Substitutions in a nanobody designed against an archaeal adenylate kinase

The target was an archaeal adenylate kinase: MIVVMGLPGAGKTTVLQGAMAGASGWKILNYGDLMFEIAKGEGLVSDRDEMRKLPVKQQKRVQDEVGDKLAGMKGRIILDTHCSVHTPTGYMPGLPFDQLRKLDIDYLVFVSAPAKDIVGRRKRDATRKRDSISIEEIESDSRVNISYLCAYSALSGATASIIMNADGKLEEAVGKLREIIKKVEEA

The starting nanobody, numbered sequentially rather than by an antibody scheme, was: QVQLQESGGGLVQAGSSLRLACAATGSGLKILIGGWYRQAPGKQRGMVAIIDDEDEPNYADSVKGRFTISRDNAKNTVYLQMNSLKPEDTATYYCHAVIKEKIDGIMIDRNYWGQGTQVTVSS

Predicted complex (target, then binder):
């Protein structure tokens, strides 16, 4: 299993999906999609917006079902997930130990970008909806997410890599992820 | 089953334009990212252009300013407008898409390739 995470606004989805062009036979699963489909199938929610309203007990139970489903899956899997969740009261791990230990992770990938490039990208999106974020906030968020990446690597034994998706460097970033995919295929 | 069908290739003179189309067939599908790749004889398949579900394009340096990628979500079709064609653009052009689909109650992102369409640019 390869786990792909990223800094918000770093272009993880584009890098991952671009790399899939050379990765036939791999399944890409999104953790949030798995959460939603299980919750919806059990009648706990009717749409994705209701997911944040689930009681903590039900969220944890759905997380356990996702972890068990992932552990039972065979073949070449790329898991697209959050490295962390930033809440008003602090950071939560995207892969808590109870879920991390269920997974047979070969490689952990963190897609990042220079803070100034992320600010520029957010300004383009903010013409639709106004959010402001500083370079300092992005750099602080990056440090916390990289700390979680290192913890996941230490606890799982999986190799960790950081891929920089700077403006104008998409092909290089895609190429680096494709090399990781090939290394896992050969093992 | 999702299938990708390319169209619009052919033989043209240098400086001409072509428009490639890639239509995804299937029900209840959503294209997350669409792209065009090309392969000349004796070379590896390389990215030409990619467009995501927010219509954000990315181009290879060799085609910037000449090629334009777009998508029509109502038709599940990705287009490549190729202007100012050069003999160096001669290749087989492949459509690629990553498509979100529901399989056995699970949402999965899967990638698909078209069969390829030949573009030949004569001097």
């Amino acid at each position: 299993m390869i786990v792909v995470m990223g800094l918000p606004g770093a272009g993880k989805t584009t890098v991952l999906q671009g790399a899939m062009a050379g990765a036939s036979g791999w399944k890409i699963l999104n953790y949030g999609d798995l959460m939603f489909e299980i919750a919806k199938g059990e009648g706990l929610v009717s749409d994705r917006d209701e997911m944040r309203k689930l009681p903590v007990k039900q969220q944890k139970r759905v997380q356990d079902e996702v972890g068990d489903k992932l552990a039972g899956m065979k073949g070449r899997i790329i898991l697209d997930t959050h490295c962390s969740v930033h809440t008003p009261t602090g950071y939560m791990p995207g892969l808590p130990f109870d879920q991390l230990r269920k997974l047979d992770i070969d490689y952990l990938v963190f897609v990042s970008a220079p803070a100034k490039d992320i600010v520029g990208r957010r300004k383009r999106d903010a013409t639709r909806k106004r959010d402001s974020i500083s370079i300092e906030e992005i750099e602080s968020d990056s440090r916390v997410n990289i700390s979680y990446l290192c913890a996941y690597s230490a606890l799982s034994g999986a190799t960790a890599s950081i891929i920089m998706n700077a403006d104008g460097k998409l092909e290089e970033a895609v190429g680096k992820l494709r090399e990781i995919i090939k290394k896992v295929e050969e093992a | 089953q999702v299938q990708l069908q390319e169209s619009g290739g052919g033989l043209v003179q240098a400086g001409s334009s072509l428009r490639l189309a890639c239509a995804a067939t299937g029900s209840g599908l959503k294209i997350l990212i669409g792209g065009w790749y090309r392969q000349a004889p004796g070379k590896q398949r390389g990215m030409v252009a990619i467009i995501d579900d927010e219509d954000e394009p990315n181009y290879a340096d060799s085609v910037k300013g000449r090629f334009t990628i777009s998508r029509d979500n109502a038709k599940n079709t990705v287009y490549l407008q190729m202007n100012s064609l050069k003999p160096e653009d001669t290749a087989t052009y492949y459509c690629h898409a990553v498509i979100k689909e529901k399989i056995d109650g699970i949402m999965i992102d899967r990638n698909y390739w078209g069969q390829g369409t030949q573009v030949t640019v004569s001097s």

All structures and binding outcomes here are computed predictions, with no measured affinities behind them.

The first trial, M107I in the binder's CDR3, was predicted to be beneficial and became the incumbent, the best design so far. Like the methionine, Ile107 lay against Asp33 and Glu37 on a target helix. Elsewhere, binder Ile33 shifted its contact from target Thr14 to Thr13. The less flexible isoleucine may have cost less to hold in place, but the contacts alone did not explain the gain.

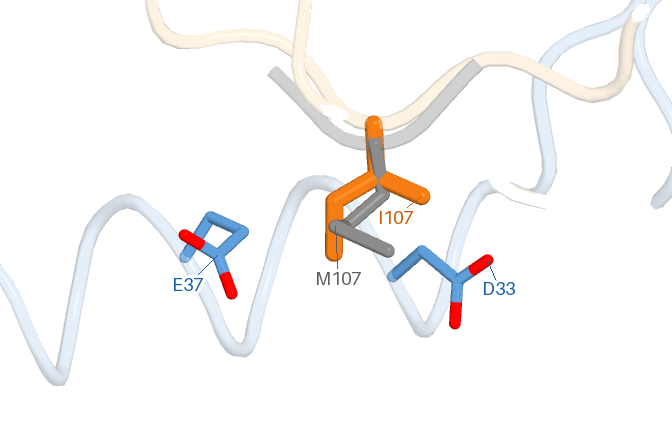
M107I beside target Asp33 and Glu37, with the old side chain in gray, the new one in orange and the target's residues in blue. Each close-up shows one of several predicted models, with close polar atoms joined by dashes; the text follows the consensus of the predictions, so the two can differ.

N58L, in CDR2, scored below the incumbent and was dropped. The binder's Asn58 had rested against target Leu170, so a leucine might have seemed a natural hydrophobic partner. However, Leu58 could not be placed reliably in the model, which left the cause of the decline uncertain.

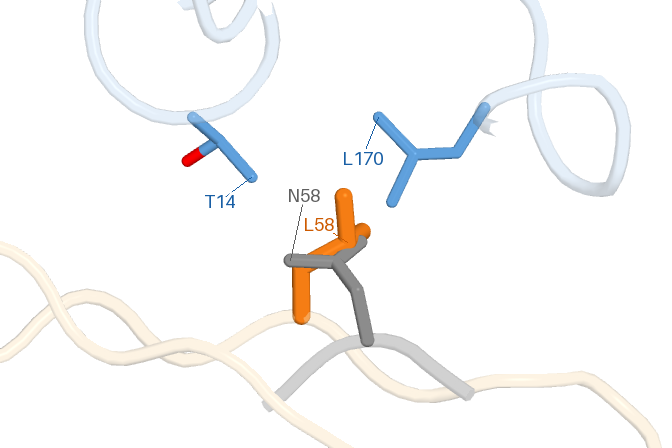
N58L with target Thr14 and Leu170.

The combination I33N+G34A+E54D was predicted to be neutral and was not kept. In CDR1, Asn33 replaced a nonpolar contact with target Thr13 by a hydrogen bond to its backbone, and the backbones of both Asn33 and Ala34 bonded to target Gln17. In CDR2, the shorter Asp54 lost the glutamate's salt bridge and backbone hydrogen bond to target Arg128 while staying near the like-charged Asp125. Gains in one loop may have cancelled losses in the other.

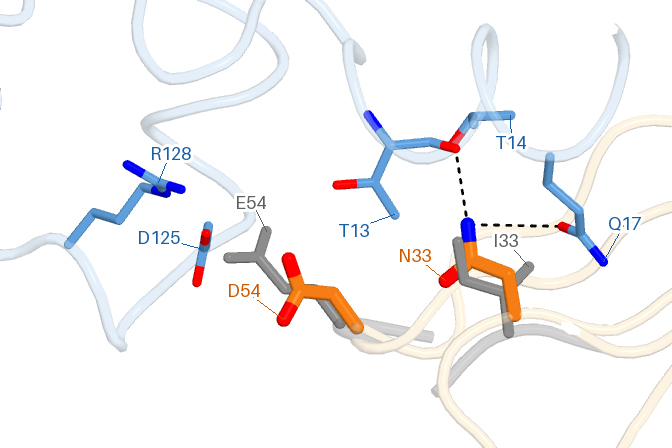
I33N+E54D with target Thr13, Thr14, Gln17, Asp125 and Arg128.

I33N alone was expected to give a stronger binder, and it was carried forward. Asn33 gave up the isoleucine's contact with target Thr13 but stayed against Gln17, and the backbone of neighboring binder Gly34 gained a hydrogen bond to that glutamine. A polar residue may have helped the loop settle against this polar patch. The result also suggested that G34A, E54D or both had masked the benefit in the previous trial.

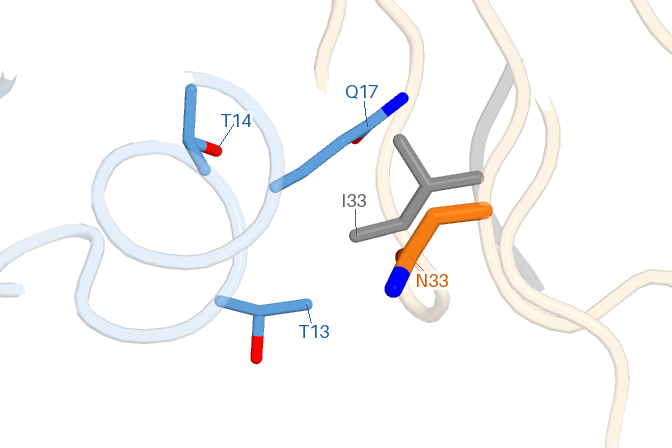
I33N with target Thr13, Thr14 and Gln17.

With N33Y, the predicted binding was essentially unchanged, so asparagine stayed. Tyr33 leaned on target Gln17 as Asn33 had, and its ring found no new partner. Size evidently mattered little here. Both residues carry a polar group and lack isoleucine's branch next to the backbone, and either feature could have suited the site.

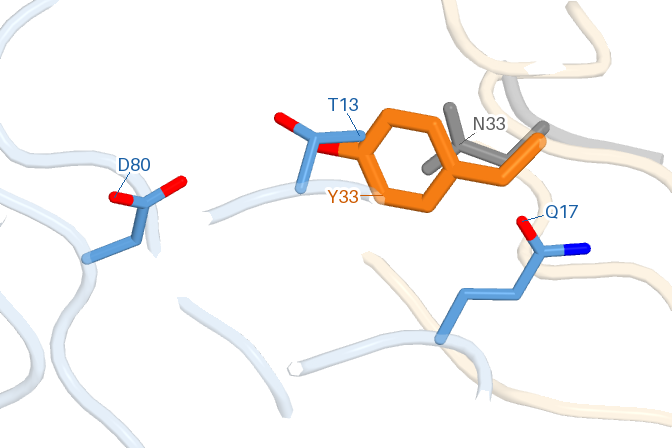
N33Y with target Thr13, Gln17 and Asp80.

I50S, in CDR2, was predicted to be deleterious and was discarded. Ile50 had covered target Thr14 and Gln17, whereas the small serine made no lasting contact. Binder Gly34 also lost its hydrogen bond to Gln17. New hydrogen bonds from binder Asn33 to Gln17 and from binder Asn111 to the backbone of target Met20 apparently could not make up for this. Even polar target residues have carbon surfaces that a nonpolar side chain can usefully bury.

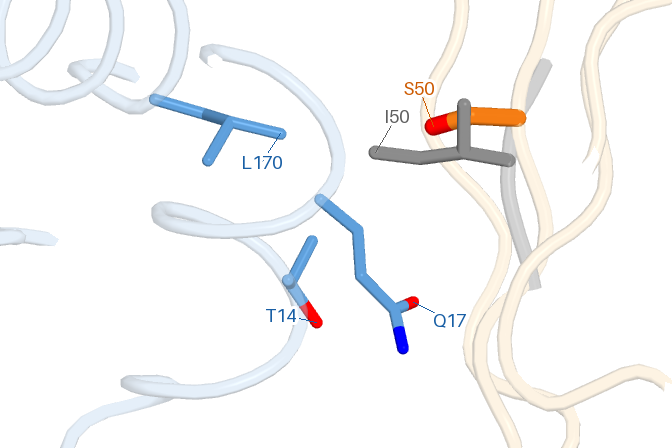
I50S with target Thr14, Gln17 and Leu170.

The CDR3 substitution N111F scored level with the incumbent and was not adopted. Asn111 had touched target Met20, and the phenyl ring extended this to Leu16, Gln17 and Ile28. Binder Asn33 and His96 gained hydrogen bonds to Gln17, but Gly34 lost its own, and binder Ile108 parted from target Lys27. The wider contact thus came with a rearrangement that may have offset it.

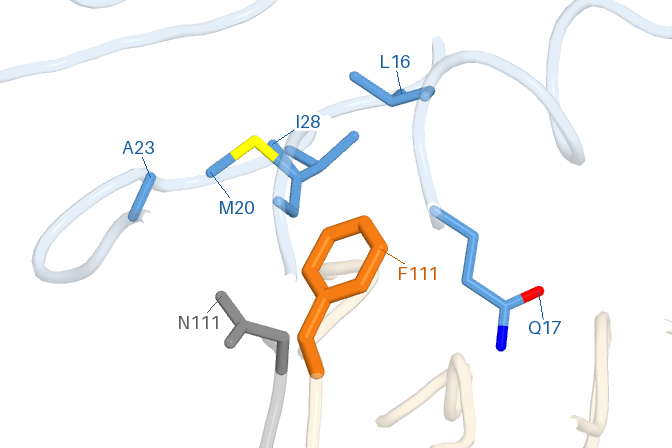
N111F with target Leu16, Gln17, Met20, Ala23 and Ile28.

V98I, also in CDR3, scored above the incumbent and replaced it. Val98 had only grazed target Gln17 and Ile28. With one more carbon, Ile98 sat firmly against both and reached Met20. Around it, binder His96 met Met20, Asn111 bonded to the Met20 backbone, and Asn33 bonded to Gln17. The isoleucine probably filled a small, largely hydrophobic gap between the target's helix and strand, and it did so without sacrificing neighboring contacts.

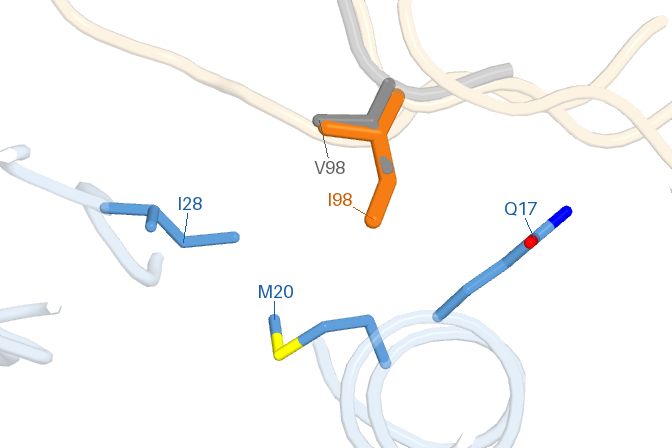
V98I with target Gln17, Met20 and Ile28.

G34A on its own was predicted to be neutral, and glycine was retained. Either residue bonded to target Gln17 through its backbone, so the added methyl group had little to contribute. This made E54D the likelier drag on the earlier combination, although that substitution was never tested alone and the incumbent had since changed.

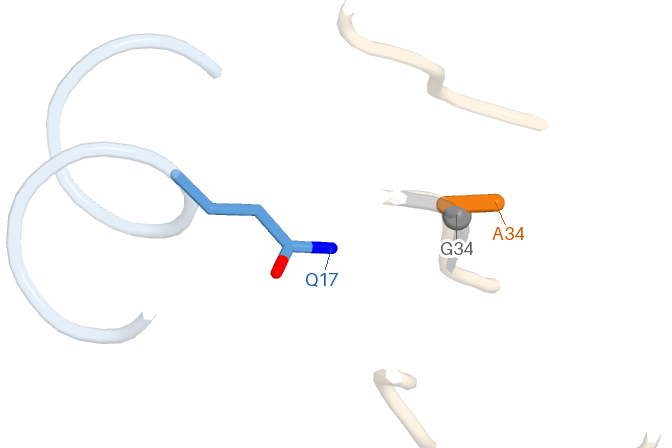
G34A with target Gln17.

For D109Y, in CDR3, no real change in affinity was predicted, and the incumbent stood. Both residues lay against target Ile28 and formed a backbone-to-backbone hydrogen bond with it. Tyrosine replaced an unfavorable approach to the like-charged target Asp33 with a hydrogen bond, but binder Lys100 lost its salt bridge to that same aspartate. One favorable interaction seemed to have been traded for another.

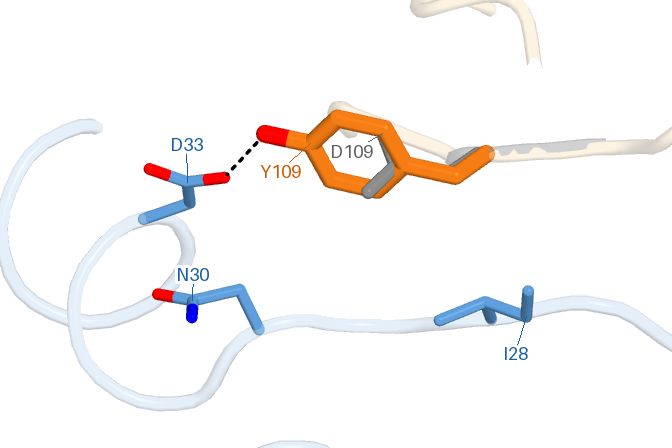
D109Y with target Ile28, Asn30 and Asp33.

D52L, in CDR2, was expected to make a far weaker binder and was rejected. Asp52 had hydrogen-bonded to target Thr14, while leucine could only press against Thr13 and Thr14. Other interactions went too: the hydrogen bond from binder Asn33 to Gln17, the salt bridge from Glu54 to Arg128, and the contact of Ile98 with Met20. Losses across all three loops suggested that a bulky nonpolar group at this polar spot had disturbed the seating of the whole nanobody.

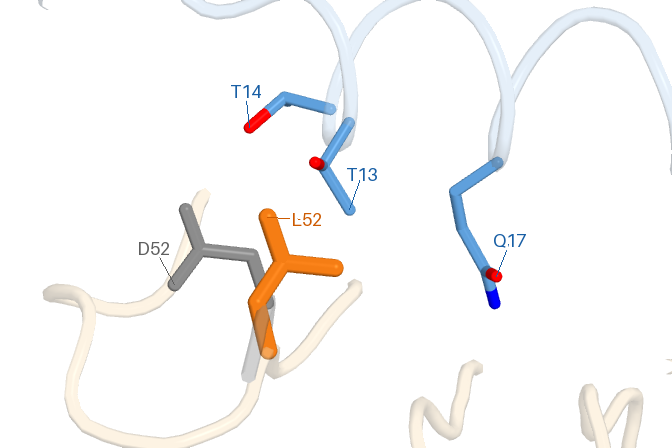
D52L with target Thr13, Thr14 and Gln17.

I50L+I107F+D109Q was predicted to be beneficial, and all three substitutions entered the incumbent. Leu50 kept contact with target Gln17 but not Thr14, and Phe107 with target Glu37 but not Asp33. Gln109 preserved the backbone pairing with target Ile28 while removing the negative charge near Asp33. Binder Asn33 gained a hydrogen bond to the Thr13 backbone, and binder Ile106 exchanged target Met73 for Leu34. Binder Asn111 lost its bond to the Met20 backbone, and Asp52 its bond to Thr14, so losing the latter was probably not the whole reason for the D52L result. Relief of charge repulsion was a plausible contributor to the gain, but no single substitution could be credited.

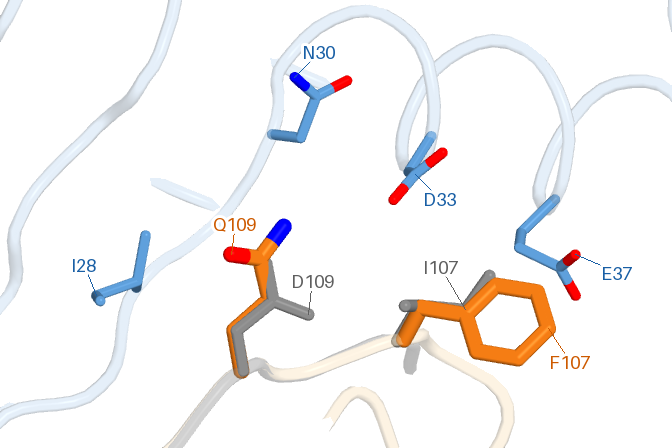
I107F+D109Q with target Ile28, Asn30, Asp33 and Glu37.

I108V, in CDR3, scored about the same as the incumbent, which kept its isoleucine. The smaller valine still reached Lys27 and Leu29 on the target strand, so the extra carbon appeared dispensable. Binder Arg110 came close to the like-charged Lys27, with no evident net cost.

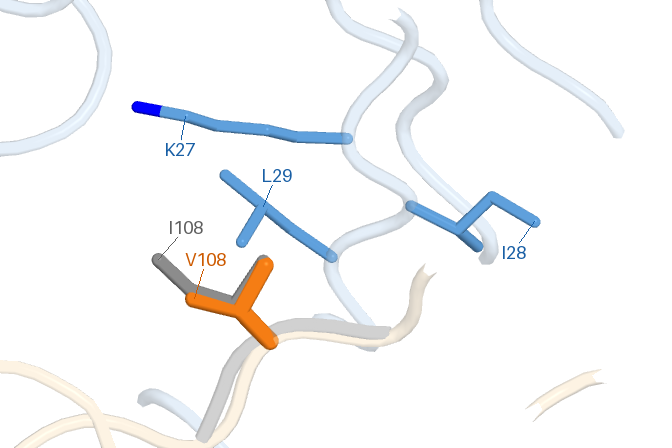
I108V with target Lys27, Ile28 and Leu29.

The CDR2 charge reversal D53K was predicted to be neutral and was set aside. Asp53 had only brushed target Thr13, and lysine found no consistent partner. The position probably lay too far toward the rim of the interface for its charge to matter.

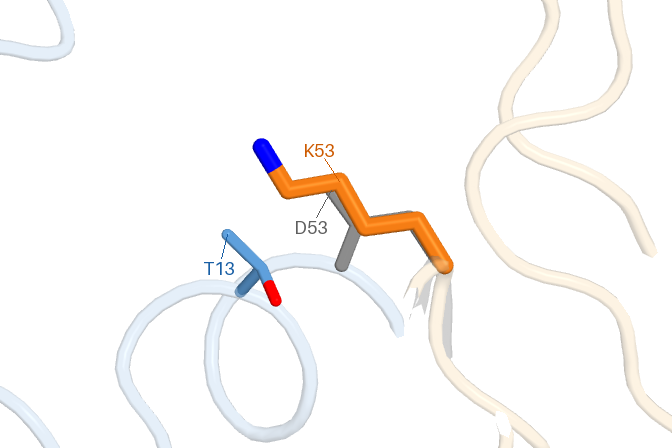
D53K with target Thr13.

L50F scored far below the incumbent, so leucine remained. Phe50 added target Thr14 and Leu170 to the leucine's contact with Gln17, and binder Asn111 regained its bond to the Met20 backbone. Yet binder Gly34 lost its hydrogen bond to Gln17, as it had with serine at position 50. The rigid ring may have crowded a space that serine had underfilled and that isoleucine or leucine fitted.

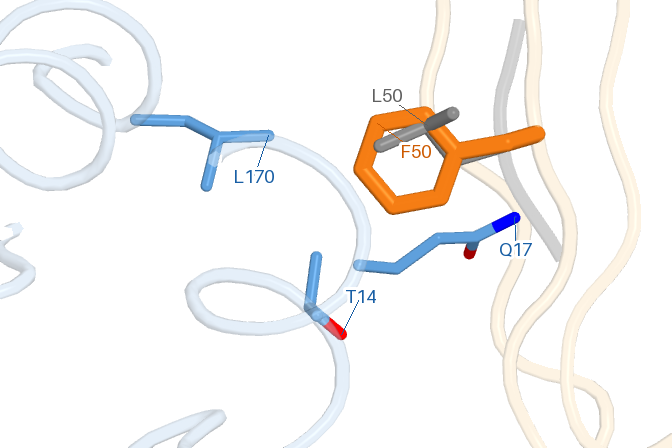
L50F with target Thr14, Gln17 and Leu170.

The best design overall carried I33N+I50L+V98I+M107F+D109Q relative to the start. It was predicted to be a far stronger binder, and its interface was modelled with confidence. Its sequence was: QVQLQESGGGLVQAGSSLRLACAATGSGLKILNGGWYRQAPGKQRGMVALIDDEDEPNYADSVKGRFTISRDNAKNTVYLQMNSLKPEDTATYYCHAIIKEKIDGIFIQRNYWGQGTQVTVSS

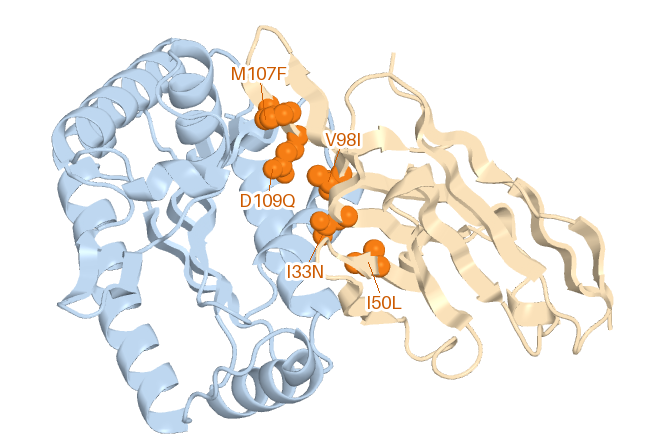
The whole final complex, with the target in pale blue, the binder in pale orange and the side chains that differ from the start as orange spheres.

The predictions favored a binder built around the target helix bearing Gln17, Met20 and Ala21. Gln17 took hydrogen bonds from binder Asn33 and the Gly34 backbone, and was flanked by Leu50 and Ile98. Asparagine or tyrosine suited binder position 33, a medium-sized aliphatic residue suited 50, and isoleucine was preferred to valine at 98, where it also reached target Met20 and Ile28. Binder Tyr37, His96 and Trp113 covered Ala21, though they were never varied.

Along the target strand, the favored design paired the backbone of binder position 109 with Ile28, an interaction that survived every side chain tried there, and set isoleucine at 108 against Lys27 and Leu29, where valine served equally. Next to target Glu37, position 107 favored isoleucine over methionine and accepted phenylalanine in combination. Salt bridges, untested by substitution, joined binder Lys100, Lys102 and Glu56 to target Asp33, Glu37 and Arg124, respectively.

The predictions argued against leucine at binder positions 52 and 58, against either serine or phenylalanine at 50 and, more tentatively, against shortening Glu54. They favored a close fit that preserved the hydrogen bonds around Gln17 over bulk that merely touched more of the target.